Client: Which surface of the target does the binder cover? The target is a Tox-MPTase4 domain-containing protein from Chryseobacterium, possibly just one domain of it.

Target sequence: MFLRYDATELTVQHEVWHIDDFKKLGFDEYHNTPNWKLEELVWERVWKQKNRWTQEEIIDSYKYYKTECGRQGADYKIVEELEKLIK

Starting nanobody sequence: EVQLVESGGGQVETGGSLRLSCQASGSIHNIRMMAWFRQRPGKEREFVATIFIRLSVTTYGSSVKGRFTISRDNAKSTVYLQMNSLKPEDTAVYYCYAKPRGGYSWGQGTQVTVSS

Consultant: It covers the target's N-terminal loop, a helical face running through E15, I19 and F22, the stretch from F27 to E39, and a patch around E68 and R71. Numbering is sequential along each chain, not an antibody scheme. All structures and binding effects here are computed, not measured.

Client: Does the binder mutant F52→Y + R101→Q + G103→D bind less well than the starting design?

Consultant: Yes, less well by prediction, with no reliable bound structure. Binder F52 originally rests against target I19 and F22, while R101 forms a salt bridge with target E68. Glutamine gives up that charge, but the three effects cannot be separated.

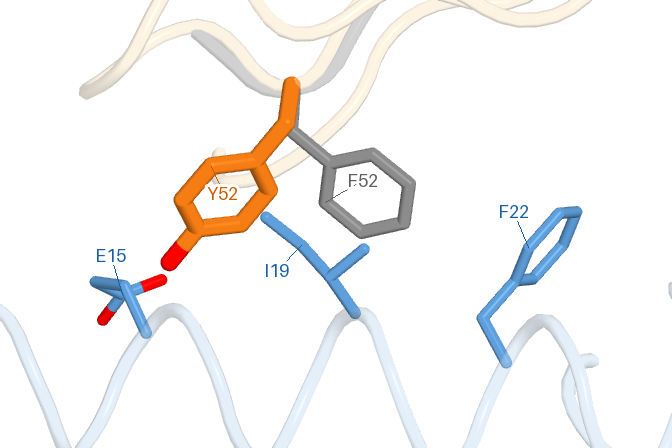
F52→Y on the earlier pose near target E15, I19 and F22, with the old side chain gray, the new one orange and target residues blue. Each close-up shows one of several predicted models, with close polar atoms joined by dashes; the text follows the consensus of the predictions, so the two can differ.

Client: Does binding get worse or better with R54→P + K99→Y + P100→G?

Consultant: Worse, the predictions say, and the binder's placement becomes uncertain. Binder R54, K99 and P100 originally hydrogen-bond to target D6, H31 and N35, respectively. Adding one proline and removing another may reshape two binding loops at once.

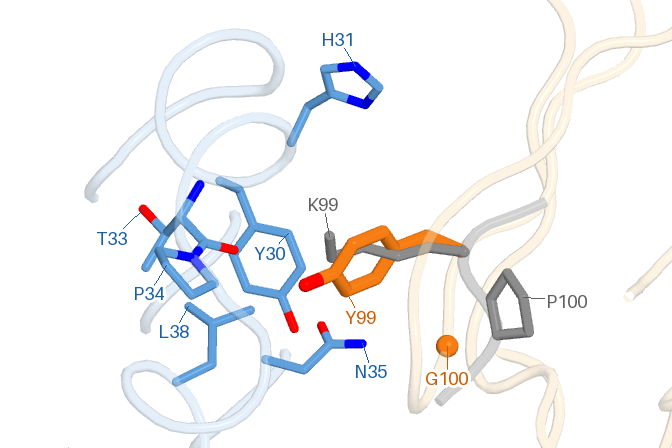
K99→Y + P100→G on the earlier pose, near target Y30, H31 and N35.

Client: What consequence does Y104→Q have for binding?

Consultant: Predicted binding is about unchanged. The binder's tyrosine lies against target H31, and glutamine hydrogen-bonds to it instead, so a ring seems dispensable here. The starting design remains the reference.

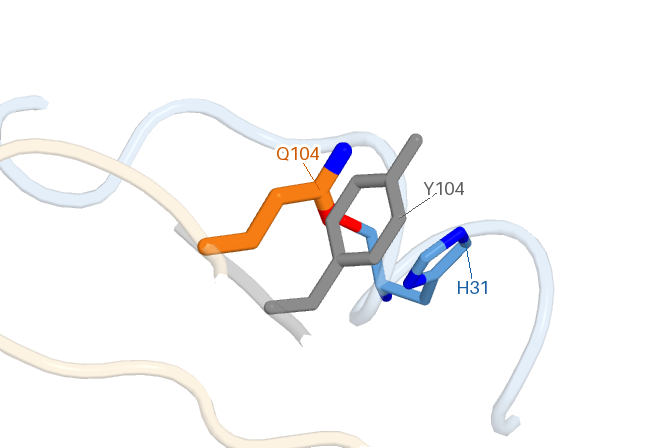
Y104→Q beside target H31.

Client: Describe how L55→I + T59→Y binds compared with the starting design.

Consultant: It is predicted to bind more weakly, with no dependable binding mode. Binder L55 originally touches target V12 and E15, while T59 only grazes K23. Either altered branching or the added ring might disturb the fit.

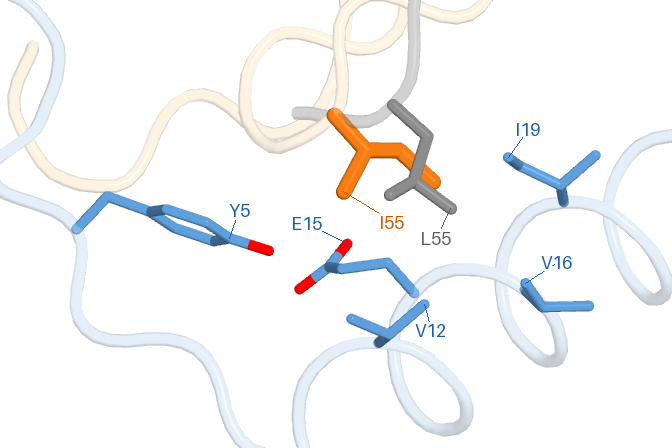
L55→I near target V12, E15 and I19.

Client: Does R32→K + T50→D + L55→R bind less well?

Consultant: Yes, in the prediction, which yields no trustworthy complex. Binder R32 bridges target E15 and E39 and hydrogen-bonds to H18, a network lysine may struggle to span. The other mutations put charges near hydrophobic target F22 and V12, which could also cost.

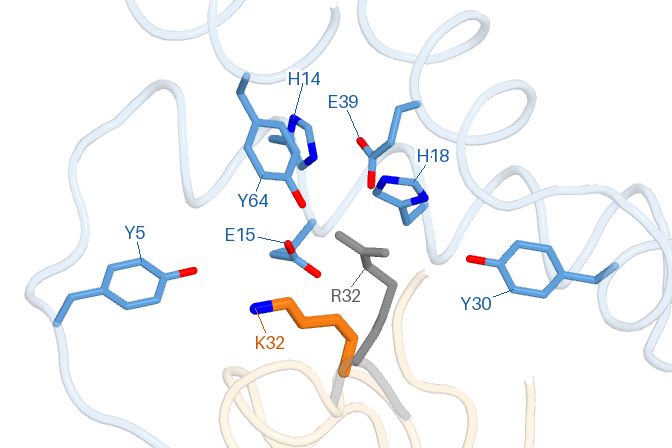
R32→K on the earlier pose, near target E15, H18 and E39.

Client: Is binding worse or better with V57→G?

Consultant: Worse, by prediction, and no clear pose emerges. The binder's valine leans on target I19. Glycine has no side chain, so it probably forfeits that hydrophobic contact and may loosen CDR2.

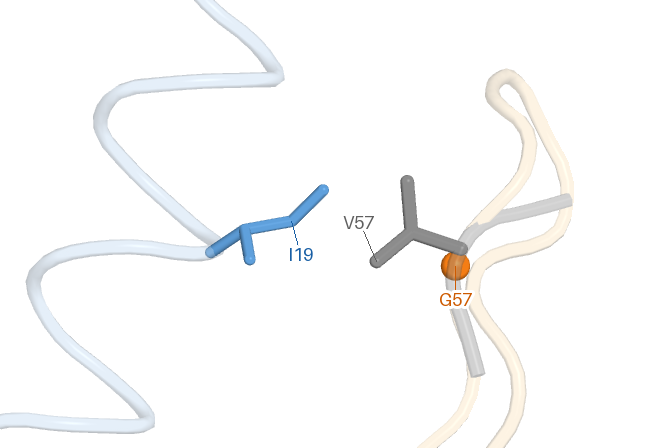
V57→G beside target I19.

Client: What does F52→I + R101→K do to binding?

Consultant: Predicted binding becomes weaker, and the arrangement is unresolved. Isoleucine keeps a hydrophobic group for target I19 and F22, and lysine keeps a positive charge for E68. Preserving the chemical class at both positions is apparently not enough.

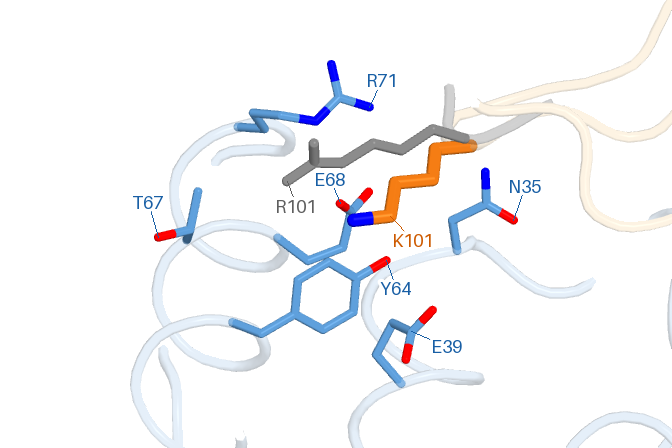
R101→K on the earlier pose, near target N35, E68 and R71.

Client: Describe how I28→T + R32→Y + R54→K compares.

Consultant: It is expected to bind more weakly, with no convincing placement. Binder I28 makes little contact, but tyrosine cannot reproduce R32's salt bridges, and lysine may miss R54's hydrogen bond to the backbone of target D6. No single cause is isolated.

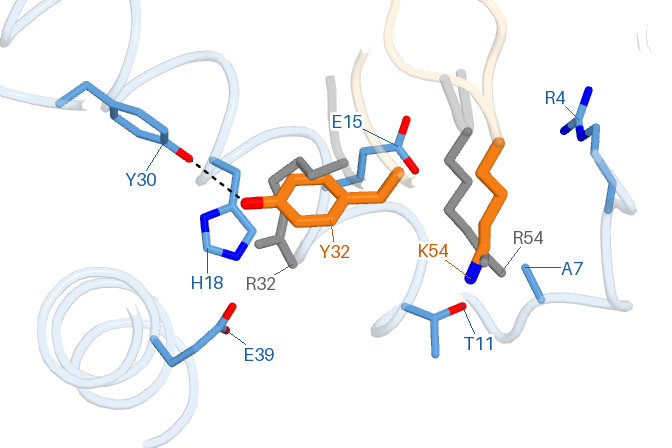
R54→K + R32→Y near target R4, E15, H18 and E39.

Client: Does Y97→W bind less well than the starting design?

Consultant: Yes, less well as modelled, and its position on the target is unclear. Binder Y97 touches target F27 and H31 and hydrogen-bonds to H31. Tryptophan is bulkier and lacks the hydroxyl, so it may crowd the site or lose that bond.

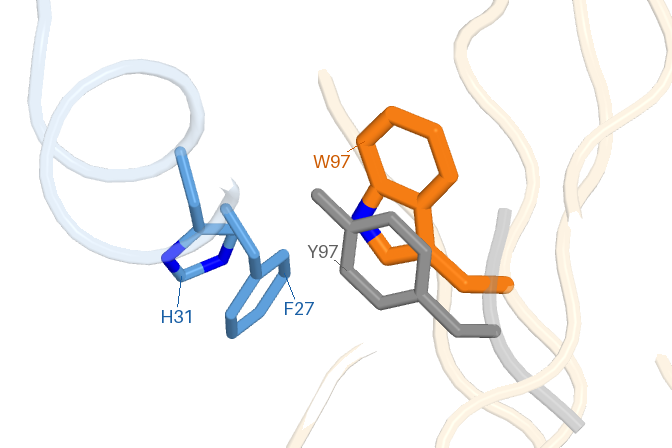
Y97→W beside target F27 and H31.

Client: Does F52→S + I53→A make binding worse or better?

Consultant: Worse, the model suggests, without a settled complex. Binder F52 covers target I19 and F22, and I53 covers F2 and L3. Shrinking both probably strips hydrophobic contact from two patches.

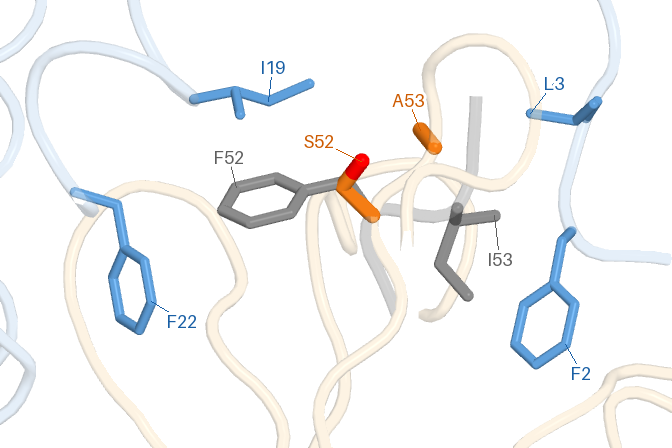
I53→A + F52→S on the earlier pose, near target F2, L3, I19 and F22.

Client: What consequence does F52→I + R101→I + G103→D have?

Consultant: Binding is predicted to weaken, again with no reliable structure. The binder loses its ring beside target F22 and its positive partner for E68, and adds an acid near N35. Any of these could contribute.

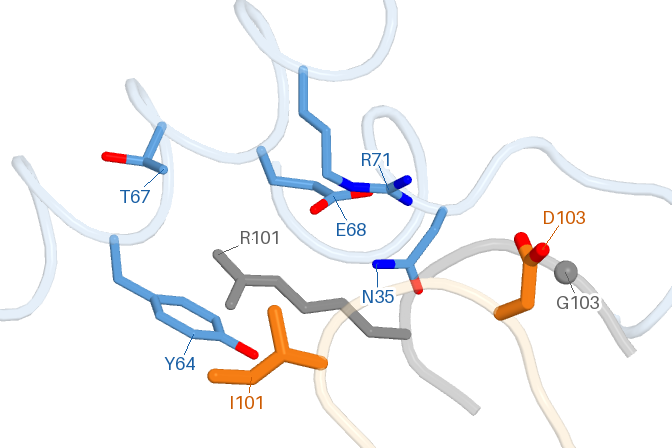
R101→I + G103→D near target N35, E68 and R71.

Client: Describe how V57→W binds compared with the starting design.

Consultant: It is predicted to bind far more tightly and becomes the best design so far. Valine reaches only target I19, whereas tryptophan spreads across I19, F22 and K23. Binder L55 also shifts from target V12 to I19. Together with the glycine result, this suggests that the helix face rewards a broad hydrophobic side chain here.

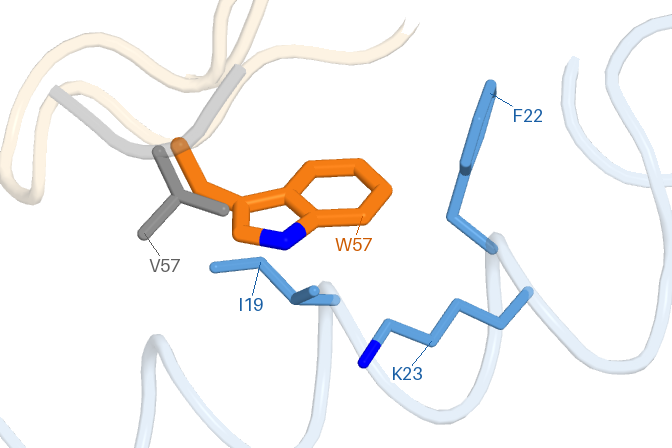
V57→W against target I19, F22 and K23.

Client: With W57 carried forward, does F52→Q bind less well than the best design so far?

Consultant: Yes, far less well by prediction, and no credible pose remains. Binder F52 now sits against target H18, I19 and F22. Polar glutamine probably cannot replace a ring in this largely hydrophobic setting, and as a lone mutation it shows that this position matters.

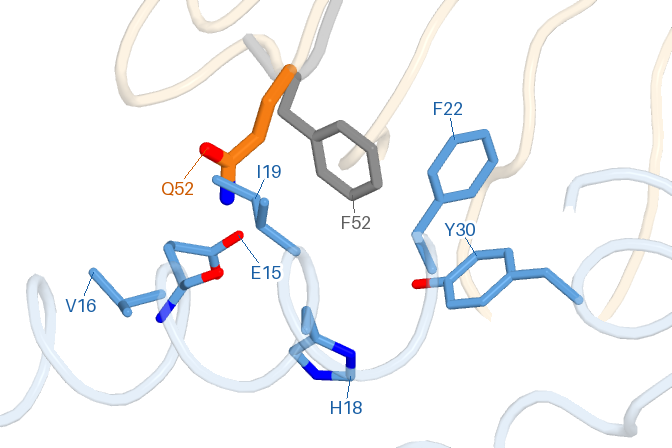
F52→Q on the earlier pose, near target H18, I19 and F22.

Client: Is binding worse or better with H29→Y + F52→L + Y104→S?

Consultant: Worse, according to the predictions. Binder Y29 lies along target F2, L3 and R4 but lacks histidine's hydrogen bonds to M1 and R4. L52 keeps I19 and F22 but loses H18, and S104 lets go of H31. The backbone hydrogen bond between binder N74 and target F2 also disappears, so the cost may be shared.

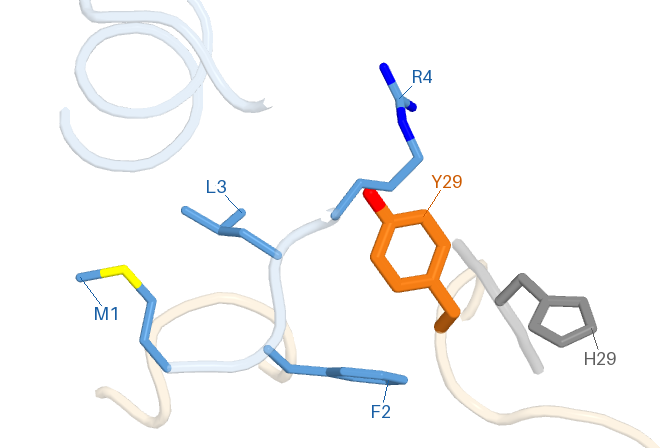
H29→Y beside target M1, F2, L3 and R4.

Client: What does I53→V + R54→W + T59→Y do to binding?

Consultant: Predicted binding becomes much weaker, with no well-defined complex. Valine shortens the side chain that meets target F2 and L3, and tryptophan removes a positive charge beside E15. Tyrosine adds bulk near F22. Which matters most is unknown.

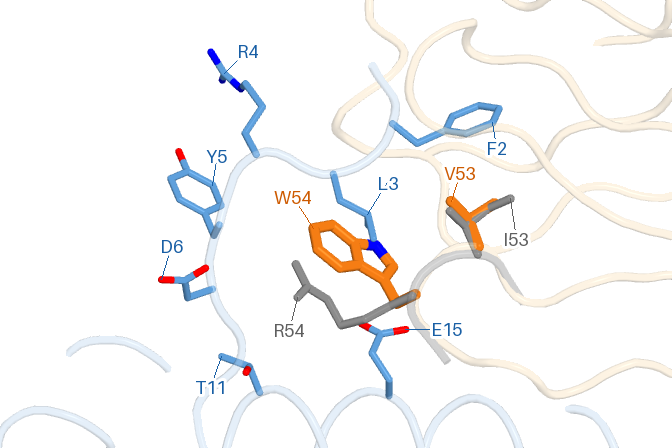
R54→W + I53→V on the earlier pose, near target F2, L3 and E15.

Client: Describe how R32→N compares with the best design so far.

Consultant: It binds more weakly in the model. The binder's asparagine hydrogen-bonds to target Y30, but arginine's salt bridges with E15 and E39 and its contact with H18 are gone. Since the lysine and tyrosine mutants also fare worse, albeit alongside other mutations, this acidic site may want both arginine's charge and its branched tip.

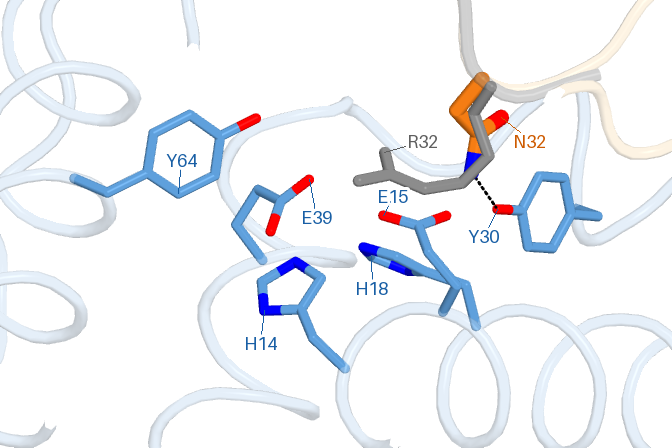
R32→N near target E15, H18, Y30 and E39.

Client: Does I28→V + H29→S bind less well?

Consultant: No, it is predicted to bind better and is now the best design so far. Binder V28, like isoleucine, only brushes target M1 and F2. S29 gives up histidine's hydrogen bonds and touches L3, while binder R54 gains a salt bridge with target E15 and contact with Y5. Smaller side chains may let the target's N-terminal loop settle differently, though neither mutation is tested alone.

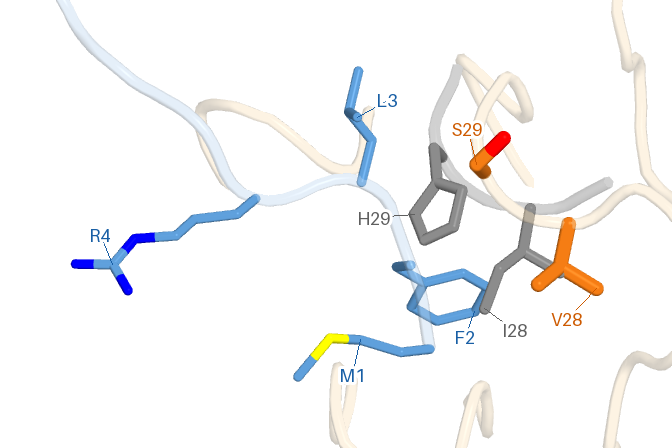
H29→S + I28→V beside target M1, F2, L3 and R4.

Client: Keeping those, does binding get worse or better with S29→P + Y97→D + G102→D?

Consultant: Better, by prediction, so all three are kept. Binder D102 forms a salt bridge with target R71, which glycine cannot do. D97 retains the hydrogen bond to H31 while giving up F27, and P29 has only slight contact with L3. Binder R32 trades its salt bridge with E15 for hydrogen bonds to Y30 and N35. The new charge pair is a plausible contributor, but the gain belongs to the set.

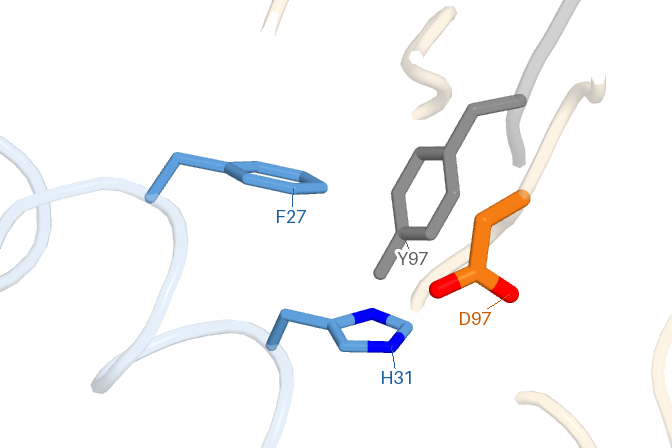
Y97→D beside target F27 and H31.

Client: Which design is best overall?

Consultant: That one, carrying I28→V + H29→P + V57→W + Y97→D + G102→D. It is predicted to bind far better than the start, with a confidently modelled interface.

Final sequence: EVQLVESGGGQVETGGSLRLSCQASGSVPNIRMMAWFRQRPGKEREFVATIFIRLSWTTYGSSVKGRFTISRDNAKSTVYLQMNSLKPEDTAVYYCDAKPRDGYSWGQGTQVTVSS

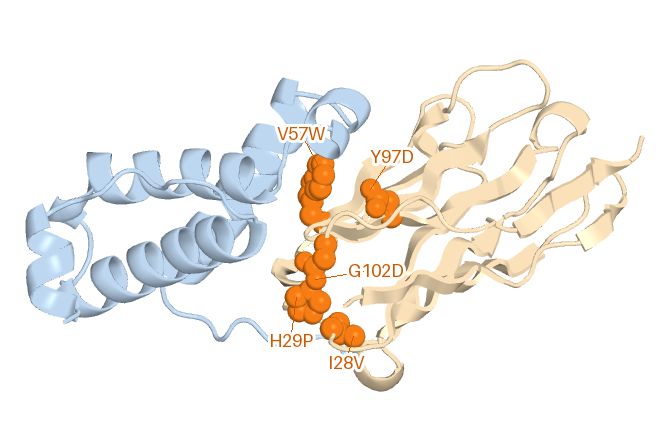
The final complex, with the target pale blue, the binder pale orange and side chains that differ from the start as orange spheres.

Client: What does this target want from a binder?

Consultant: The predictions favor aromatic cover over target I19 and F22, supplied by phenylalanine at binder position 52 and tryptophan at 57. They also favor arginine at 32, reaching target H18 and E39.

Around that core, the best design holds target F2 with hydrophobic M34, I53 and V79 and a backbone hydrogen bond from N74. It keeps R54 near target E15 and K99 against Y30 and H31. With less certainty, since these arrive in groups, the predictions favor compact residues at binder 28 and 29, a hydrogen-bonding partner for target H31 at 97, and an acid at 102 facing R71. Position 104 tolerates glutamine.

They argue against glutamine at 52, glycine at 57, asparagine at 32 and tryptophan at 97. Every mutant replacing binder F52, R32, R54 or R101 is predicted to bind worse, though for the last two the evidence comes only from combined mutations.